The target is a type II toxin-antitoxin system HicB family antitoxin from Prevotellaceae.

Target sequence: MMEKIIVDVAWCDRNYGGSLGSNVPGAVVFTAPTFEALQKEAKESLEFHIEGLMENGEDVPEWLKNGDYEFEYNIIR

Starting antibody Fv, with heavy (HC) and light (LC) chains each numbered sequentially: VH: QVQLQQSGPELVRPGVSVKISCKGSGYSSKGIRMHWVKQSHAKSLEWIGVFKGPYGYRNYNQKFKGRATMTVDKSSSTAYMELARLTSEDSAIYYCARTSHNDDNPLDLDYWGQGTSVTVSS VL: DIVLTQSPASLAVSLGQRATISCRASESLYVVGINFLNWFQQKPGQPPKLLISAASTLESGVPARFIGSGSGTDFSLNIHPVEEDDTAMYFCQQLLMPPLTFGGGTKLEIK

Here is the predicted structure of the unmutated complex.
């Protein structure tokens, strides 16, 4: 079963901002110049974050470790 | 504890290149997200760019694009920044800085190297 | 480029009083519920030290007397009560849009 990670996305003048939903432990935010680049940043930032949580011995849900998720983008103003 | 160790001071002539190293310790992450910052004097901090591993994504401040080259040796967790065609305006302290993963602080640049002094003499 | 304007350029504050440092951004830094603004302290001969991220989130090991506030384009760092050890340069930094930029700095002295 694939978990859904909500990615809140907003345009801010000349850049996109993104934030991952609360089912991901901690806070993950990122920016990118295009929506396509933001999608790559979301994946890369989450992978970097998970790696760091595991290195510190913090609890990481199994579905995050296994990559059993997909992003759902929520465009907000 | 994560520590960033930078290479020692450089005294060089104009027109030469310098290559500064920044070695991480106390982490084993496959990815490196490393920023480089120039400080010309007490009130002047300038972002040079960021290197994101493992795929080698690079984003340079346009002011340094074409002169600065950021690379990483993944096997040694060492980042490098090479600055070419130096002038007296490049005399500065250069820092490497990285984010930790931090579940409470999404925008961290919380680990900094000690700085590398570069002096360009005429 | 996003310009960050700090004021004052320097200030002297009596021990135990309040220091207030402002940072104004040329564009809003607020997106997706986050202000993309950091505060740094830098003492002579040392690298910058992160104090506050996301405008108001206190970094681990930083005393609670450092308080970041503001949103959008107007931000402040308050230090209360000011201690001898607070003599330093203070910088704001935006992380919303490359190139990442810093404010011009504020020198705090204890008089």
């Amino acid at each position: 079963m694939m978990e859904k990670i909500i990615v809140d996305v907003a345009w801010c003048d000349r850049n996109y901002g993104g934030s991952l939903g609360s089912n991901v432990p901690g806070a993950v935010v990122f920016t990118a110049p295009t929506f396509e680049a933001l999608q790559k940043e979301a994946k890369e930032s989450l992978e970097f974050h998970i790696e760091g949580l595991m290195e510190n011995g913090e609890d990481v849900p199994e579905w995050l470790k296994n990559g059993d998720y997909e992003f759902e983008y929520n465009i907000i103003r | 504890q994560v520590q960033l160790q930078q290479s020692g001071p450089e005294l060089v002539r104009p027109g030469v290149s310098v290559k500064i190293s920044c070695k991480g310790s106390g982490y084993s992450s496959k990815g490196i997200r490393m920023h480089w910052v120039k400080q010309s004097h007490a009130k002047s901090l300038e972002w040079i760019g960021v290197f994101k591993g493992p795929y080698g994504y690079r984003n340079y401040n346009q002011k340094f694009k074409g002169r600065a080259t950021m690379t990483v040796d993944k096997s040694s967790s060492t980042a490098y920044m090479e600055l070419a065609r130096l002038t007296s305006e490049d005399s500065a302290i250069y820092y490497c800085a990285r984010t930790s993963h931090n579940d409470d602080n999404p925008l961290d640049l919380d680990y900094w190297g000690q700085g590398t002094s570069v002096t360009v003499s005429s | 480029d996003i310009v960050l304007t700090q004021s004052p350029a320097s200030l002297a504050v009596s021990l135990g009083q309040r220091a207030t440092i402002s940072c104004r951004a040329s564009e809003s830094l607020y997106v997706v519920g986050i202000n993309f603004l950091n505060w740094f302290q830098q003492k002579p001969g040392q690298p910058p030290k992160l104090l506050i991220s996301a405008a108001s989130t206190l970094e681990s090991g930083v005393p609670a007397r450092f308080i970041g506030s503001g949103s959008g384009t107007d931000f402040s760092l308050n230090i209360h009560p000011v201690e001898e050890d607070d003599t330093a340069m203070y910088f704001c930094q935006q992380l919303l849009m490359p190139p990442l930029t810093f404010g011009g700095g504020t020198k705090l002295e204890i008089k």

All structures and binding effects described here are computed predictions rather than measurements.

## Trial 1: Larger side chains in three loops

HC G31Y/D104L with LC V31I is predicted to be beneficial. In CDR-H1, glycine offers only a backbone hydrogen bond to target E51, whereas tyrosine lies against the target's helical E47, F48 and E51. In CDR-H3, HC L104 reaches target A27, where aspartate had no steady partner. LC I31, in CDR-L1, keeps target A10 and G17 and trades C12 for W11 and Y16.

Added nonpolar contact probably helps, though no single mutation can take the credit. This design becomes the current lead.

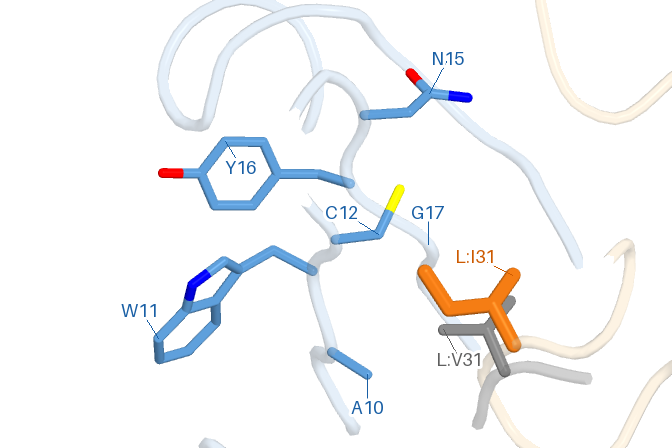
LC V31I, with the old side chain in gray, the new one in orange, and target residues including A10, W11, Y16 and G17 in blue. In every panel, a dashed line is a polar contact in that particular model; the description keeps to bonds found in a majority of the models.

## Trial 2: Arginine and tyrosine in the heavy chain

The prediction for HC S29R/N102Y is neutral. Neither serine nor arginine at HC 29 engages the target steadily. HC Y102 replaces a hydrogen bond to target N56 with packing on the same residue, and HC H101 loses its hydrogen bond to target E51. The exchange seems roughly even, and the current lead stays.

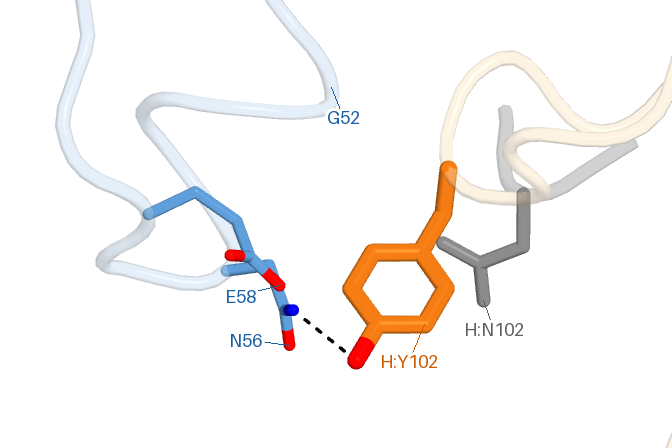
HC N102Y beside target G52, N56 and E58.

## Trial 3: Lysines in CDR-H3 and CDR-L3

Combining HC H101K/P106M with LC L96K is also predicted to be neutral. HC K101 forms salt bridges with target E51 and E55, where histidine had a hydrogen bond to E51. HC M106 extends proline's contact with target F48 to V28 and H49, and LC K96 adds a salt bridge to target D13. These contacts look favorable and don't explain the lack of gain. Nothing is carried forward.

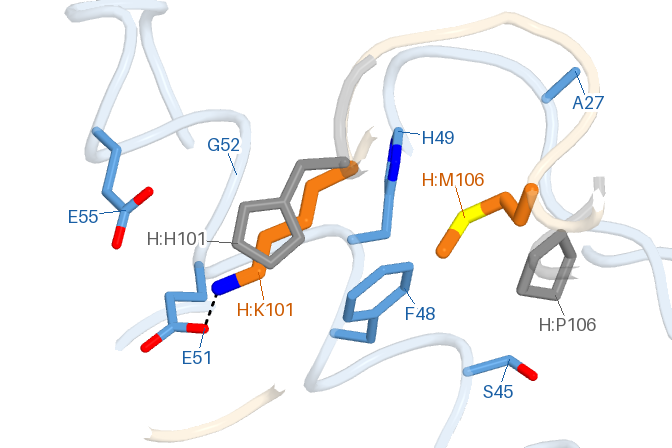
HC H101K/P106M with target residues including F48, H49, E51 and E55.

## Trial 4: An acid, a leucine and a lysine

HC Y55D/N102L plus LC L96K comes out neutral in the prediction, leaving the current lead in place. In CDR-H2, HC Y55 only grazes target E44. Aspartate there pairs with target K40 but also brings a negative charge close to E44. HC L102 gives up the hydrogen bond to target N56 to rest against G52, L53 and N56, while LC K96 again pairs with target D13. Repulsion and the lost bond may offset the gains.

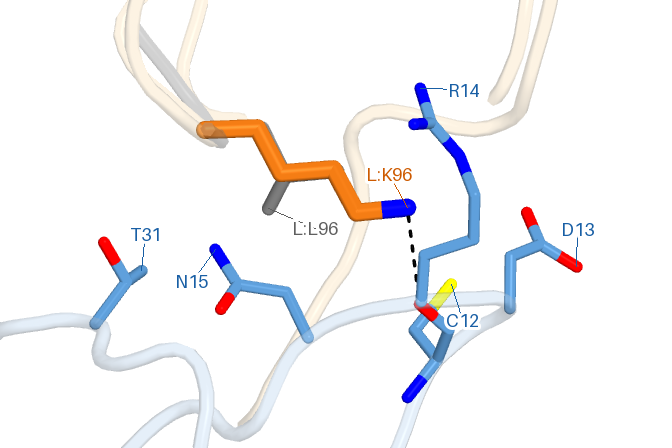
LC L96K among target C12, D13, R14, N15 and T31.

## Trial 5: Hydroxyl groups in the light chain

HC S29N with LC I31Y/L96T is predicted to be deleterious, and is dropped. HC 29 still has no steady contact, and LC T96 preserves the backbone hydrogen bonds to target N15 and T31. LC Y31 gains a hydrogen bond to the backbone of target C12 but leaves A10 and W11, and LC I34 loses target V29. The ring may be too bulky for CDR-L1 to sit well on the target's strands.

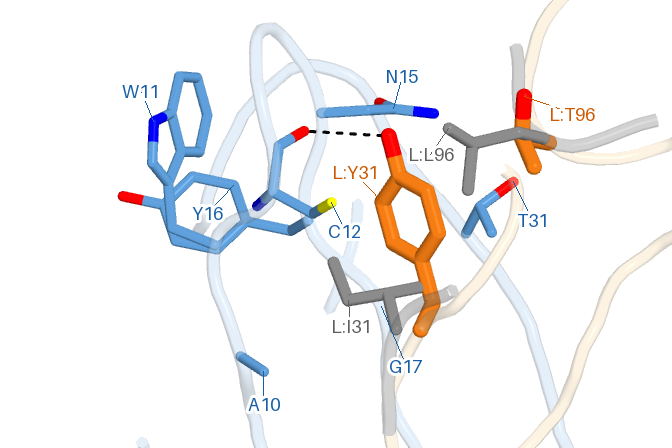
LC I31Y/L96T near target A10, W11, C12, N15 and T31.

## Trial 6: Two lysines and a valine

Together, HC Y55K and LC I34V/L96K are predicted to be beneficial. LC K96 keeps leucine's backbone hydrogen bonds to target N15 and T31. It also lies along target C12, hydrogen bonds to that residue's backbone and forms the D13 salt bridge. LC V34 holds target V29 as isoleucine did, and HC K55, like tyrosine, only skims target E44.

LC L96K also appears in two neutral trials, so its companions seem to matter. A positive charge at HC 55 may suit the acidic helix even without close contact. All three mutations enter the current lead.

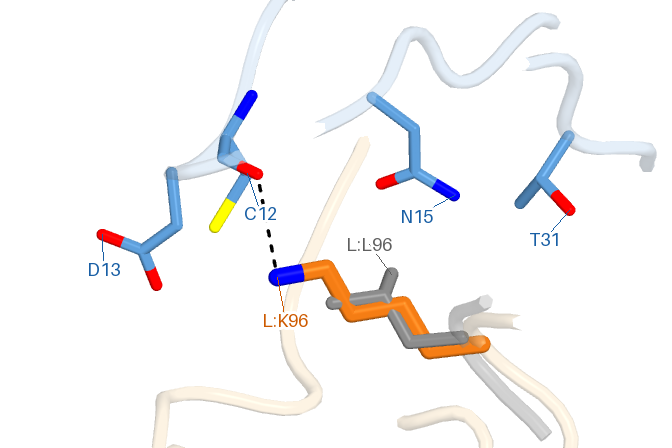
LC L96K with target C12, D13, N15 and T31.

## Trial 7: Leucine at HC 33, tyrosine at LC 36

For HC R33L with LC F36Y, the predicted effect is strongly deleterious. In the current lead, HC R33 forms a salt bridge with target E41, hydrogen bonds to S45 and leans on F48, while LC F36 covers target V29 and T31. The mutant cannot be placed reliably on the target, so its contacts are unknown. Losing arginine's polar bonds or burying a new hydroxyl could each be costly. Neither mutation is kept.

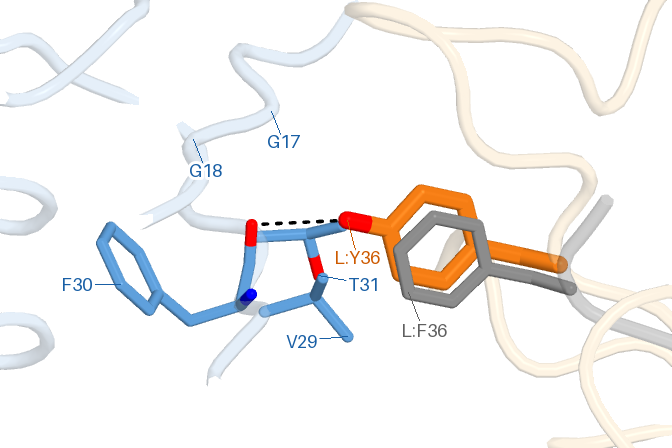
LC F36Y with target residues including V29, F30 and T31.

## Trial 8: Two substitutions in CDR-H1

HC Y31L/R33K is predicted to be neutral, so the current lead stands. HC L31 covers the same target residues as tyrosine, without the hydrogen bond to E47. HC K33 stays on target F48 but lacks arginine's links to E41 and S45. Those polar bonds therefore look dispensable, at least while both positions still touch F48.

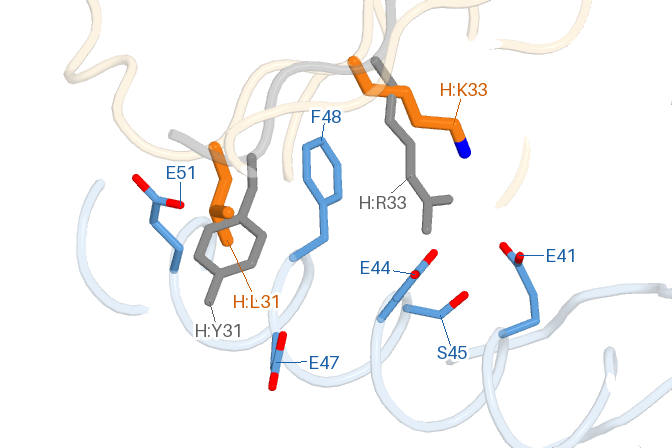
HC Y31L/R33K facing target E41, S45, E47, F48 and E51.

## Trial 9: Alanine and methionine in CDR-L1

HC N105D with LC V32A/F36M has a strongly deleterious predicted effect and is set aside. LC V32 spreads across target V9, A10, G17, G18 and S19, but alanine reaches only the glycines. LC M36 hardly meets target V29 and T31, which the phenylalanine ring covered. HC 105 remains marginal to the interface.

Glycines leave space on a strand's surface for a partner's side chain to fill, so the thinner light-chain packing is the likely cause.

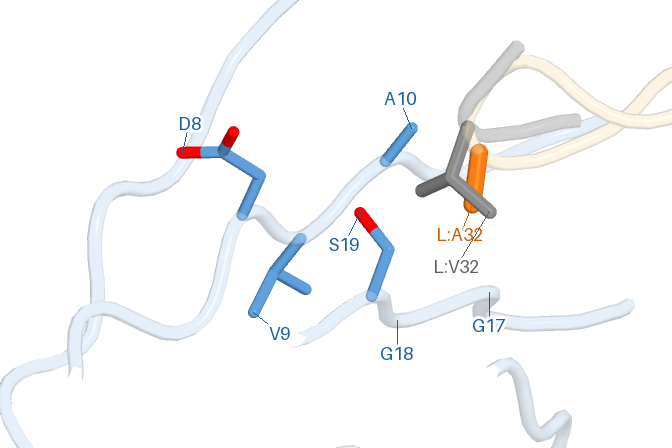
LC V32A over target V9, A10, G17, G18 and S19.

## Trial 10: Hydrophobic swaps in CDR-L1

The pair LC I31L/F36W is predicted to be deleterious. LC L31 loses isoleucine's contact with target Y16, while LC W36 adds target F30 to V29 and T31. Elsewhere, hydrogen bonds from LC K96 to target C12 and from HC S28 to target E55 disappear. Both swaps stay hydrophobic, which suggests that shape matters on these strands too. The current lead is unchanged.

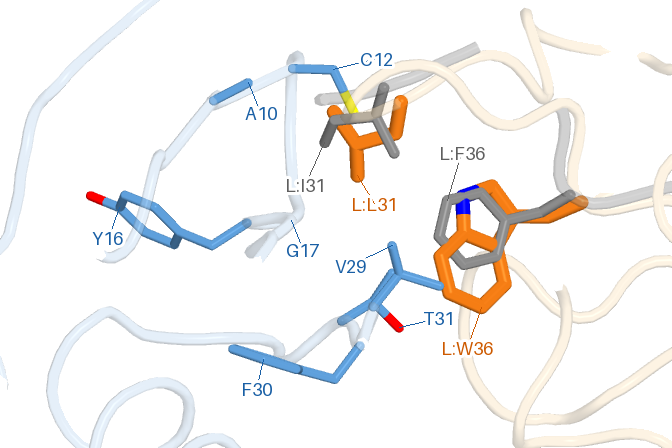
LC I31L/F36W alongside target A10, Y16, V29, F30 and T31.

## Trial 11: Proline at HC 33, glutamine at LC 36

HC R33P combined with LC F36Q is predicted to be strongly deleterious, and is discarded. No reliable bound arrangement emerges, so any explanation is tentative. Proline may distort CDR-H1 where arginine met target E41, S45 and F48, and glutamine is a polar substitute for the ring that lay on target V29 and T31.

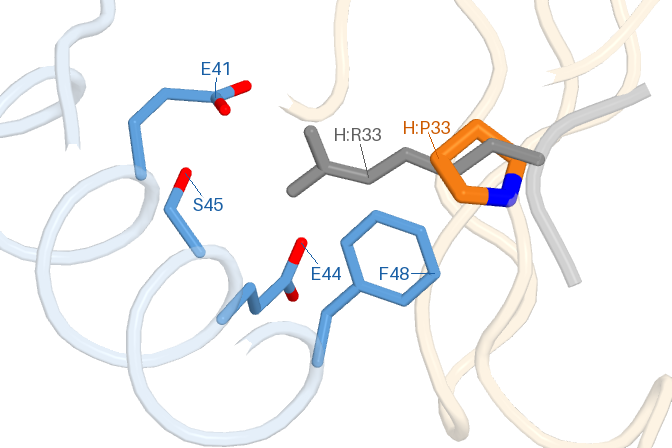
HC R33P with target E41, E44, S45 and F48.

## Trial 12: Replacing two heavy-chain charges

The predicted effect of HC R33H/D103S is beneficial. HC H33 keeps the contact with target F48 and exchanges arginine's bonds to E41 and S45 for a hydrogen bond to E44. HC S103 brushes target A27, where aspartate had no steady contact, and neighboring HC L104 gains target V28.

A compact ring may suit F48, and removing an aspartate may help against this acidic target, but the two effects cannot be separated. Both mutations join the current lead.

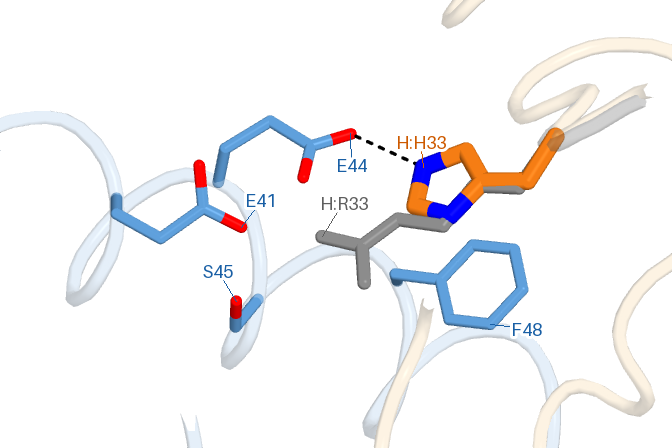
HC R33H next to target E41, E44, S45 and F48.

## Trial 13: Neighbors in CDR-H3

HC H101K/N102L is predicted to be beneficial and becomes part of the current lead. HC K101 retains histidine's packing on target F48, E51 and G52, and replaces its E51 hydrogen bond with salt bridges to E51 and E55. HC L102 trades the hydrogen bond to target N56 for a broader fit over G52, L53 and N56.

Lysine's long stem and charged tip plausibly match a helix that is both nonpolar and acidic. Each mutation appeared earlier in a neutral combination, so the gain may depend on their pairing or on the surrounding sequence.

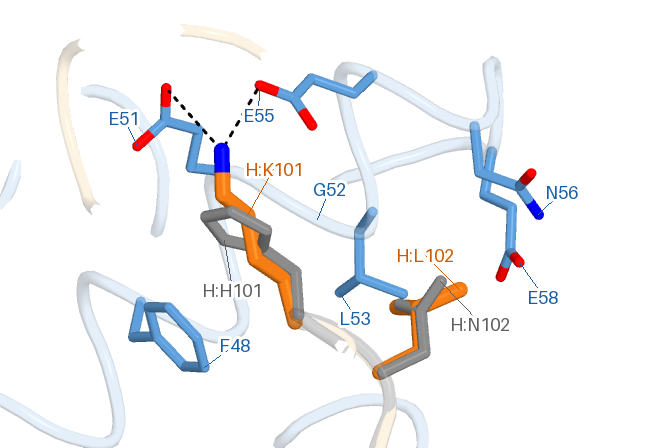
HC H101K/N102L along target F48, E51, G52, L53, E55 and N56.

## Trial 14: Threonine and leucine in CDR-L1

With HC N105R and LC V32T/F36L, the prediction is strongly deleterious. LC T32 holds only target G18 out of valine's broad patch, and LC L36 keeps target V29 but loses T31. HC R105 stays at the fringe, while HC K101, L102 and L104 lose packing on target E51, L53 and A27, respectively. Threonine is close to valine in size, so its polarity may be part of the problem. The current lead stays.

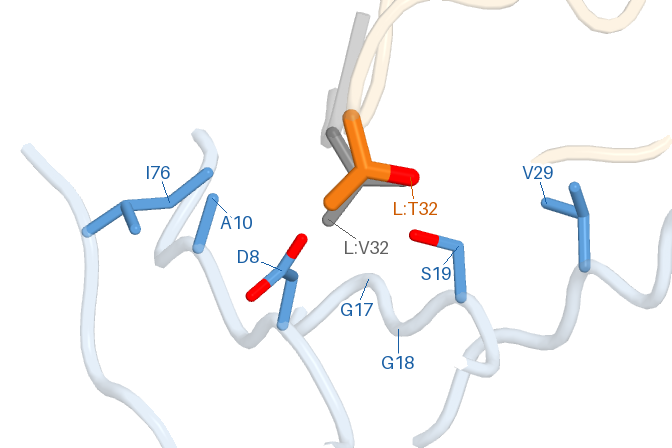
LC V32T near target A10, G17, G18 and S19.

## Trial 15: Adding two heavy-chain charges

HC H33R/P106E is predicted to be deleterious and is not kept. Both positions still touch target F48, but the restored arginine does not recover its salt bridge to target E41. HC E106 sits close to that same glutamate, and HC S28 loses its hydrogen bond to target E55. Charge repulsion is a plausible cause, though losing the histidine or proline's rigidity may contribute.

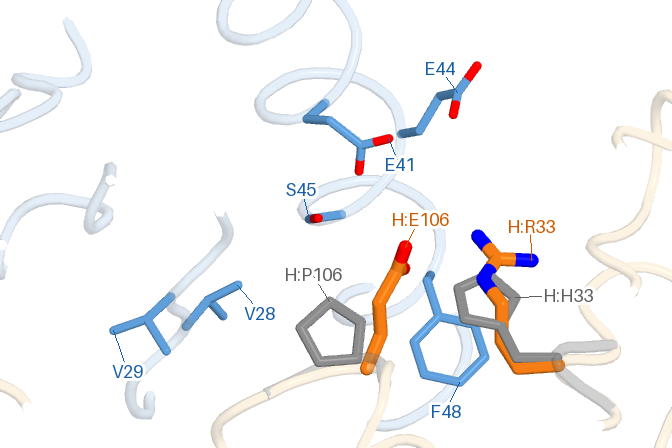
HC H33R/P106E with target residues including E41, E44, S45 and F48.

## The final design

The best design is the lead from trial 13, which is predicted to bind far better than the start. It carries HC G31Y/R33H/Y55K/H101K/N102L/D103S/D104L and LC V31I/I34V/L96K.

Final sequence: VH: QVQLQQSGPELVRPGVSVKISCKGSGYSSKYIHMHWVKQSHAKSLEWIGVFKGPKGYRNYNQKFKGRATMTVDKSSSTAYMELARLTSEDSAIYYCARTSKLSLNPLDLDYWGQGTSVTVSS VL: DIVLTQSPASLAVSLGQRATISCRASESLYIVGVNFLNWFQQKPGQPPKLLISAASTLESGVPARFIGSGSGTDFSLNIHPVEEDDTAMYFCQQLKMPPLTFGGGTKLEIK

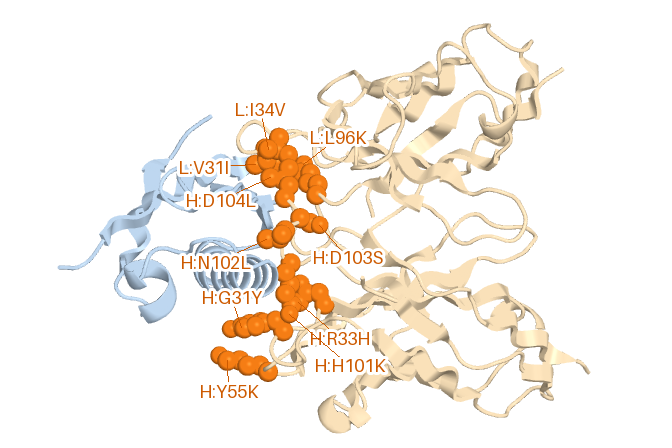
The whole final complex, with the target in pale blue, the binder in pale orange and side chains that differ from the start as orange spheres.

## What this target wants

On the target's helix, the predictions favor packing around F48 with positive charges for the nearby glutamates. HC Y31, H33, T99 and P106 surround target F48, HC K52 pairs with target E41, and HC K101 pairs with target E51 and E55. Leucines at HC 102 and 104 extend the nonpolar contact to target L53 and A27 through V29.

On the strands, they favor closely fitted hydrophobic side chains: isoleucine at LC 31, valine at LC 32 and 34, and phenylalanine at LC 36. Lysine at LC 96 adds a partner for target D13 while preserving the backbone hydrogen bonds.

Because mutations always come in groups, the cautions are inferences. Every design that replaces LC F36 fares worse, as do those with a smaller or more polar LC 32, or with tyrosine or leucine at LC 31. The predictions also lean against leucine or proline at HC 33, though both come only alongside an LC F36 mutation, and against an acid at HC 106, close to target E41.